# Designing a minibinder against a Flavobacterium TonB-like protein

This site on a TonB-like protein from Flavobacterium posed a mixed chemical problem. Aromatic and aliphatic side chains lay beside a strand with exposed backbone groups and near flexible, positively charged residues. A binder had to cover the greasy surface while giving partners to the polar groups it shielded from water.

Target sequence: MGAVIPPNSMQEGTFKYNIIYNSTDLDVLPVPENGMKKFYAFFSKNYIVPKAREEFRGRCFIIFVIEKDGSLSNFNIVKNSPKEIGEEAIRVLKTSPNWIPGKLKDRIVRSSYVLPITIK

Starting binder, 70 residues: EVVIDFADFAEAIKELMEKLKEKMDEELYRKLEEAFQALKDKAGSEDSEEFFRLFQRFMQILIEYLQRND

Computed backbone of the complex, before any changes:
Amino acid sequence: MGAVIPPNSMQEGTFKYNIIYNSTDLDVLPVPENGMKKFYAFFSKNYIVPKAREEFRGRCFIIFVIEKDGSLSNFNIVKNSPKEIGEEAIRVLKTSPNWIPGKLKDRIVRSSYVLPITIK
Amino acid sequence: EVVIDFADFAEAIKELMEKLKEKMDEELYRKLEEAFQALKDKAGSEDSEEFFRLFQRFMQILIEYLQRND
């Protein structure tokens, strides 16, 4: 057994132990290790507008989870932009440095985050 | 150019909120408007934990509506 998994988080009957909290419910917000400003710069530098959508201008919203170990997961694209735009955002997010996970009542928790991007 | 910038996002969202005013549940719209105003009041401190908490609150309200396909 290579990873520690809470015994009762592996079944549907134990869903509450795998809760993903909204960031607004946390005592300490998750943040990128080097701060949001450097994360924004990292994202903007690494995002390559897909060739098939070079003329797209607008916004895309990506929802993802900051895991307890700081990794990012469970990426979802809100259906308000061409899929290629969001797929490239997910590619970049998968290369992100780790985040510092959020906390609730002194416990590190999984939490959701919404990232808006604008293509001008 | 790909930008993550509250100022540009806030201007676009103001226009969208005007279009959503008649379609969005009154209580949800009021919460969205309050969250938006709080963000504008904190616009000069975009690196602060308080700003990011307010930003996430605003976004979660907006996304909740958009995902309902109302």

Every structure and binding outcome here was computed, and none was measured.

The starting binder paired its N-terminal strand with target T118 and K120. Its first helix met target R59 and F61, and its third helix reached from target L29 and M36 to V114 and V78. Each variant was compared with the parent, meaning the best design so far, and all swaps were in the binder.

## E1S

Per the model, E1S probably did not alter affinity. Both glutamate and serine hydrogen-bonded to target K120 backbone to backbone, an interaction that needs no particular side chain. The parent stayed.

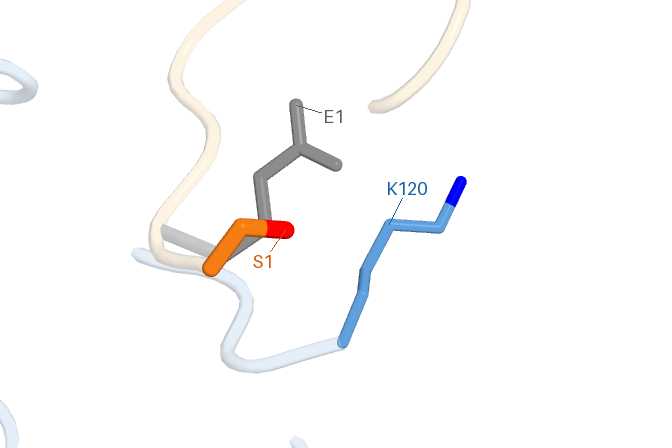
E1S beside target K120, with the old side chain gray, the new one orange and the target blue. Here and below, any dashes link polar atoms that lie close in one sampled model; the text follows the consensus of the predictions, so the two can differ.

## R53I + Q60D + L66I

Versus the parent, R53I + Q60D + L66I was predicted to bind worse. Binder R53 had hydrogen-bonded to the backbone of target L26 and D27, binder Q60 had bonded to target T24, and binder L66 had grazed target F61. Isoleucine cannot replace arginine's side-chain hydrogen bonds, but without a reliable structure the blame could not be assigned. The swaps were dropped.

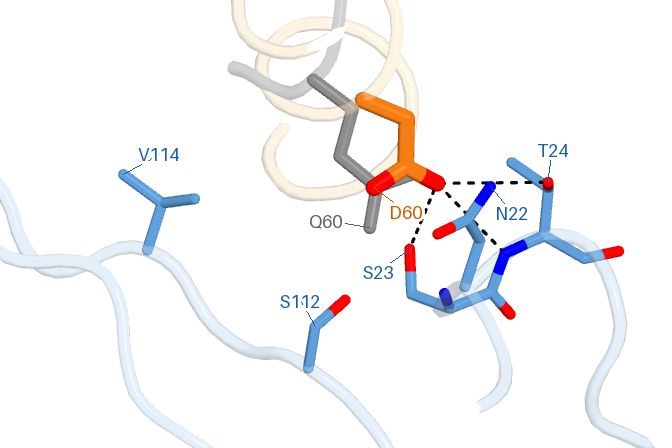
Q60D near target N22, T24 and S112.

## Q60N

With Q60N, predicted affinity held. Glutamine had rested against target N22 and hydrogen-bonded to T24, whereas the shorter amide bonded to N22. One polar contact apparently stood in for another, and the parent remained.

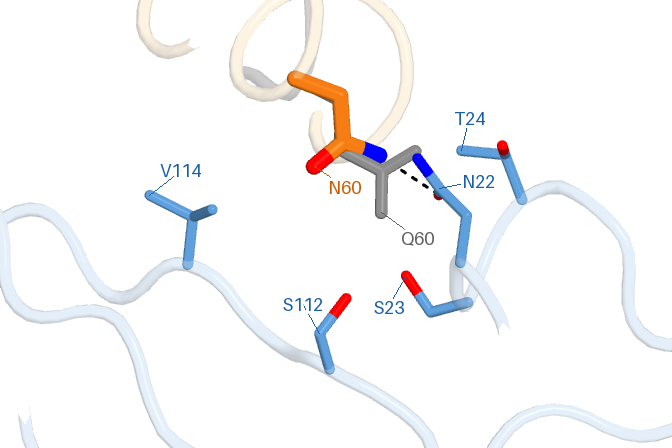
Q60N beside target N22, S23 and T24.

## I4V + D8E + K21R

The model suggested that I4V + D8E + K21R left affinity about the same. The smaller valine kept target Y40 but lost F43 and L115. Binder E8 retained the salt bridge to target K120, though its backbone bond to target R59 disappeared. Binder position 21 made no lasting contact with either side chain. Nothing was carried forward.

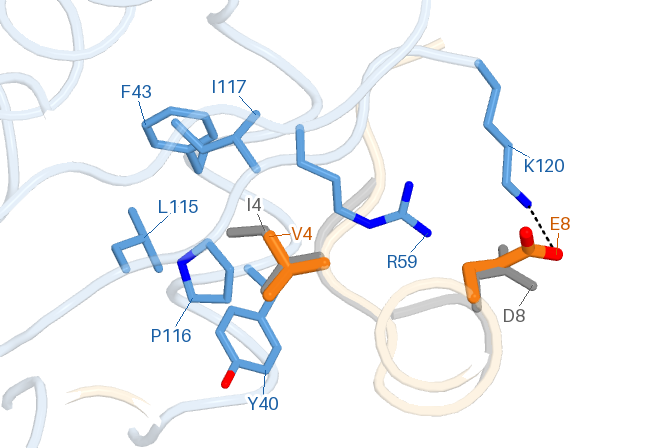
I4V and D8E with target Y40, F43, R59 and K120.

## F9M + A12L + I63D

F9M + A12L + I63D bound worse than the parent in the prediction and was discarded. Binder F9 and I63 had both covered target F61, while binder A12 had only brushed target R59. Aspartate would be costly to bury against target F61, V78 and V114, but that explanation remained an inference, with three swaps and no dependable structure.

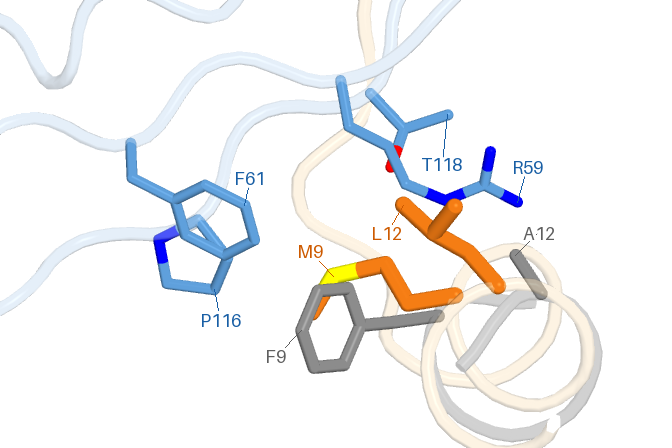
F9M and A12L near target R59, F61 and P116.

## A12V + Q56M + Q60Y

After A12V + Q56M + Q60Y, computed affinity held. Binder V12 leaned on target R59. Methionine replaced the glutamine's hydrogen bond to the target V114 backbone with packing, and tyrosine bonded to target S112 in place of T24. Elsewhere, binder V2 and D8 lost contacts, so gains and losses may have cancelled. The parent stayed.

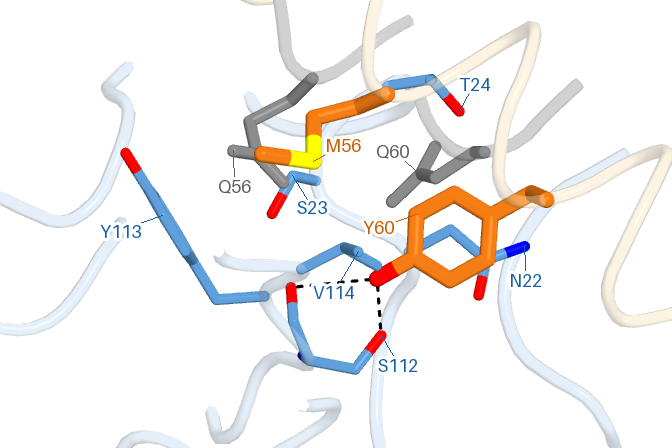
Q60Y and Q56M with target N22, S112, Y113 and V114.

## D8P + E49L + F52Y

Per the model, D8P + E49L + F52Y probably lowered affinity. In the parent, these positions had respectively formed a salt bridge with target K120, touched L29, and covered M36 and Y40. Proline removed a charge and tyrosine added a hydroxyl that might have been buried, but the variant could not be placed reliably enough to judge either. It was dropped.

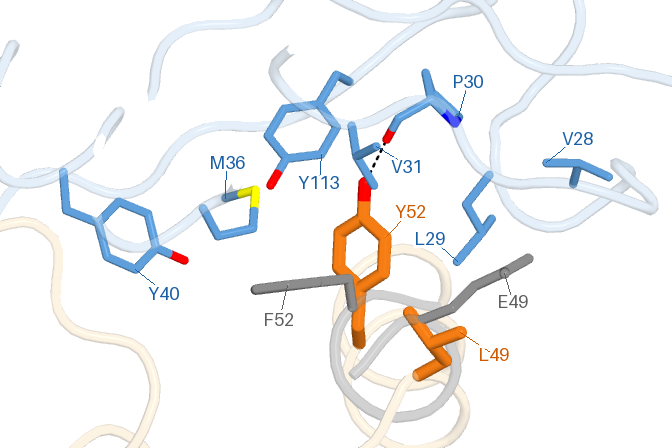
F52Y and E49L near target L29, M36 and Y40.

## E49S + Q56L + Q60N

Against the parent, E49S + Q56L + Q60N was expected to bind worse. Its placement was uncertain. Since Q60N alone had been tolerated, suspicion fell on the other swaps or the combination: serine offered target L29 less surface, and leucine could not reproduce glutamine's bond to the target V114 backbone. The parent remained.

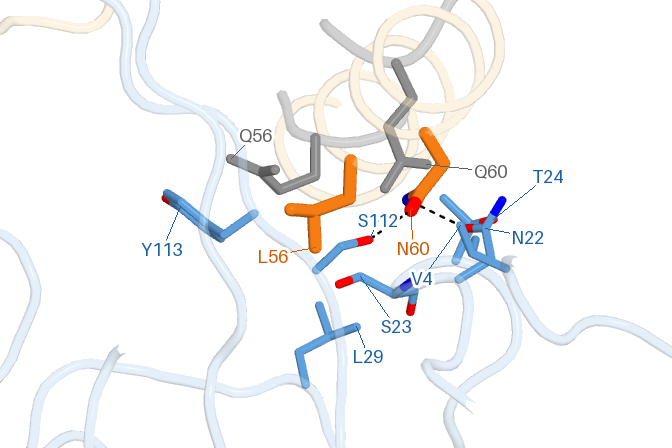
Q56L and Q60N near target N22, S23, T24 and Y113.

## E15D

With E15D, modelled affinity held. Neither acid made sustained contact with the target, so shortening the side chain presumably disturbed little. The parent was unchanged.

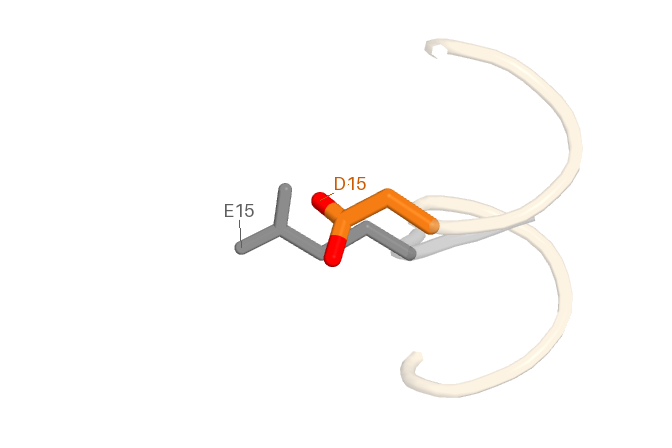
E15D with the old binder laid onto the new pose and no target residue close enough to draw.

## E1L

E1L probably did not alter affinity, according to the model. Like serine, leucine preserved the backbone bond to target K120, again suggesting that this side chain mattered little. Binder L66 gained contact with target F61, while binder D8 lost its bond to target R59. The swap was not kept.

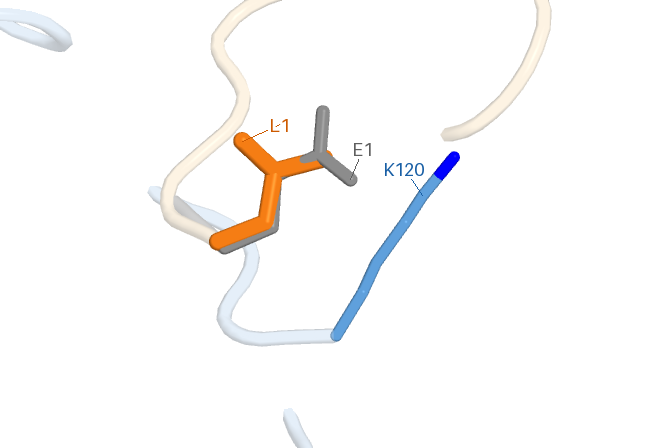
E1L beside target K120.

## I4L + D5S + L16F

Versus the parent, I4L + D5S + L16F was predicted to bind better. Leucine kept target Y40 and F43 and reached I117 in place of L115. Binder position 5 still made no stable contact, while the larger F16 just reached target R59. Binder M59 also gained target P116, although binder D8 lost some contacts. Improved nonpolar fit was plausible, but no swap was isolated. This variant became the parent.

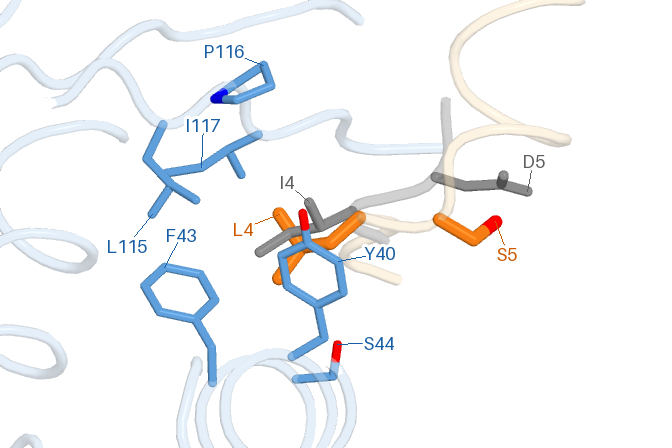
I4L and D5S with target Y40, F43, L115 and I117.

## D70N

After D70N, predicted affinity held. The binder's last residue had no persistent target contact as either acid or amide, which probably explained the tolerance. The parent stayed.

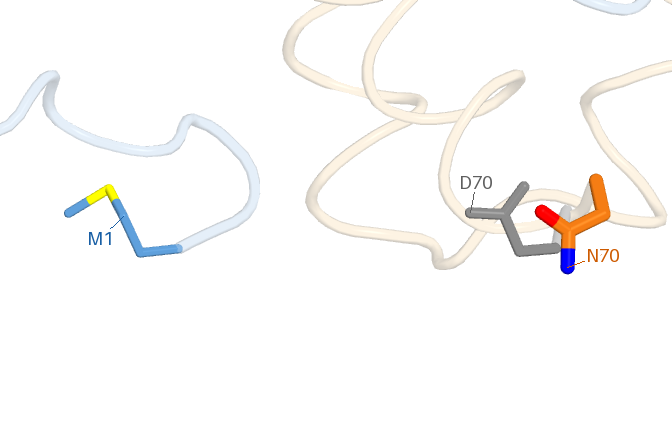
D70N with target M1.

## E1V + Q56R + R57E

Per the model, E1V + Q56R + R57E probably lowered affinity sharply. Binder Q56 had fitted against target Y113 and bonded to the V114 backbone, whereas binder R57 had only skimmed target T24. Position 1 had tolerated other swaps, making the two charge changes the likelier suspects, but no trustworthy structure showed a cause. The variant was discarded.

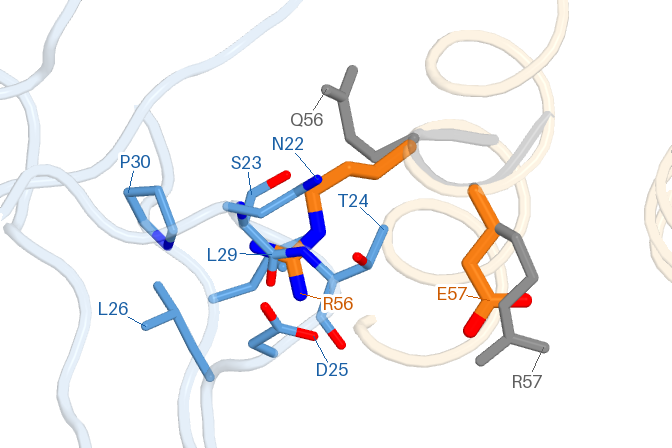
Q56R and R57E laid onto the parent's pose near target S23, T24 and D25.

## L4Q

L4Q bound about as well as the parent in the prediction. Glutamine kept target Y40 but gave up F43 and I117, and contacts elsewhere with target I119 and L29 also lapsed. The contacts did not explain why these losses cost so little. Leucine was retained.

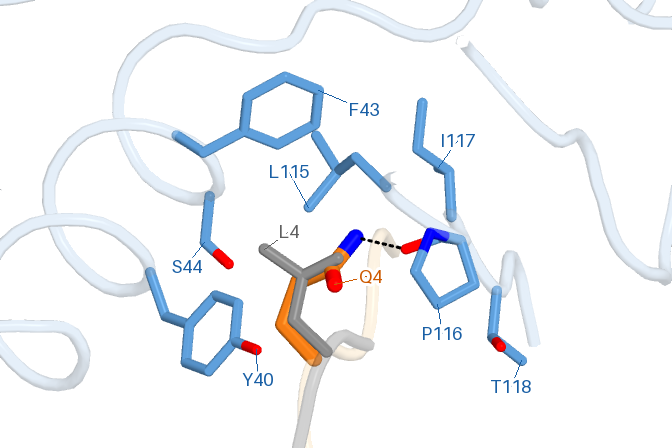
L4Q near target Y40, F43 and I117.

## F52L

As a result of F52L, predicted affinity increased. Phenylalanine had touched target M36 and Y40, while leucine touched only M36. The smaller side chain may have fitted this parent more easily, but no new contact accounted for the gain. This variant became the parent.

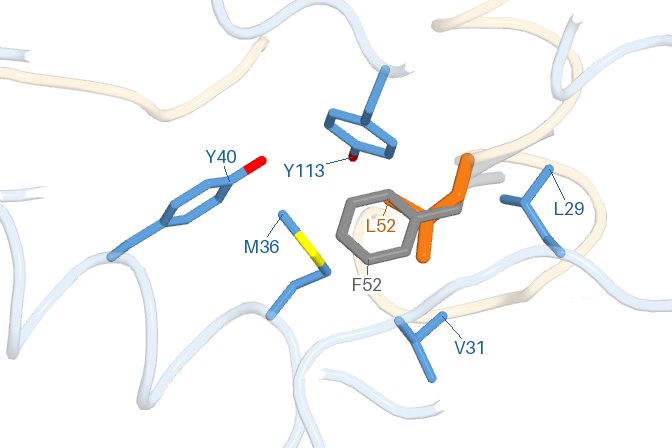
F52L beside target M36 and Y40.

## A12S + E15D + L52F

Per the model, A12S + E15D + L52F probably boosted affinity greatly. Where alanine had scarcely met target R59, serine nestled against it and formed both side-chain and backbone hydrogen bonds. A small hydroxyl is a natural partner for arginine. Binder D15 stayed out of contact, and the restored F52 touched target M36. Binder V2 and L4 gained target I117, while V2 lost target F43.

The serine was an attractive explanation, since E15D had been neutral earlier and L52F reversed a favorable swap, but it was never tested alone. All three swaps were carried forward.

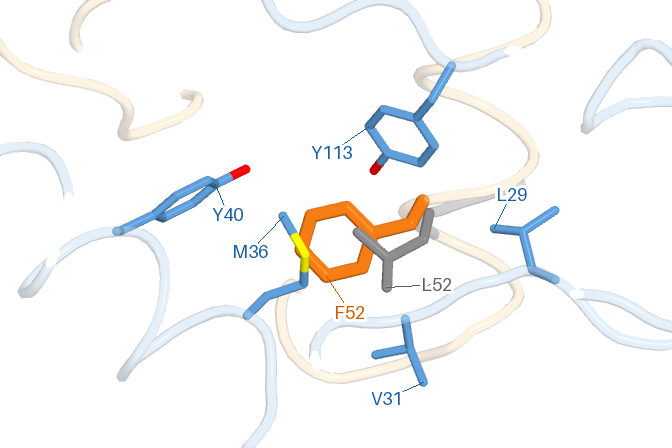
L52F near target L29, M36 and Y40.

## D8E

Versus the parent, D8E was predicted to bind worse. The longer acid kept the salt bridge and added packing against target K120. Binder Q60 gained target N22, but binder V3 lost its packing on target T118. Glutamate may have disturbed the neighboring strand, although its tolerance in I4V + D8E + K21R suggested that any cost depended on context. Aspartate was retained.

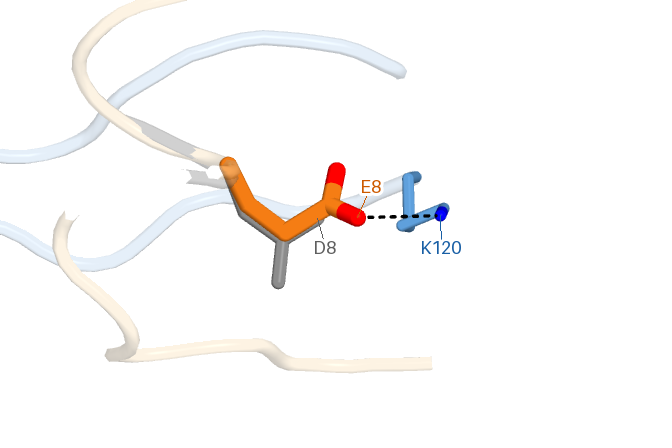
D8E beside target K120.

## The final design

The best design came from the A12S + E15D + L52F variant and was predicted to bind far better than the start, with a confidently modelled interface. Its net changes were I4L + D5S + A12S + E15D + L16F.

Final sequence: EVVLSFADFAESIKDFMEKLKEKMDEELYRKLEEAFQALKDKAGSEDSEEFFRLFQRFMQILIEYLQRND

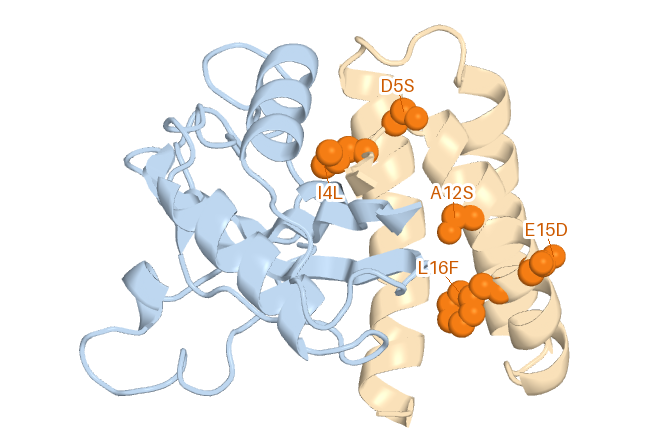
The final complex, with the target pale blue, the binder pale orange and side chains that differ from the start as orange spheres.

## What this target wanted from a binder

The predictions favored a short strand whose positions 1 and 3 paired with the backbone of target K120 and T118. Beside it, nonpolar binder V2 and L4 covered the patch around target Y40, Y47 and I117, although position 4 also accepted glutamine. Hydrophobic binder F9, F55, M59, L62, I63 and L66 covered the surface formed by target F61, V78, V114 and P116. At position 52, either leucine or phenylalanine served against target M36.

Around this core, the favored design placed specific polar partners: a short acid at 8 for target K120, serine at 12 for target R59, arginine at 53 for the backbone of target L26 and D27, and glutamine at 56 for target S23 and the V114 backbone. Binder positions 1, 15, 60 and 70 tolerated the single swaps tried.

The predictions argued against lengthening D8 in the final design. Less certainly, because those swaps came in groups, they also disfavored charge at hydrophobic position 63, proline at 8, loss of the arginine at 53, and leucine or arginine at 56.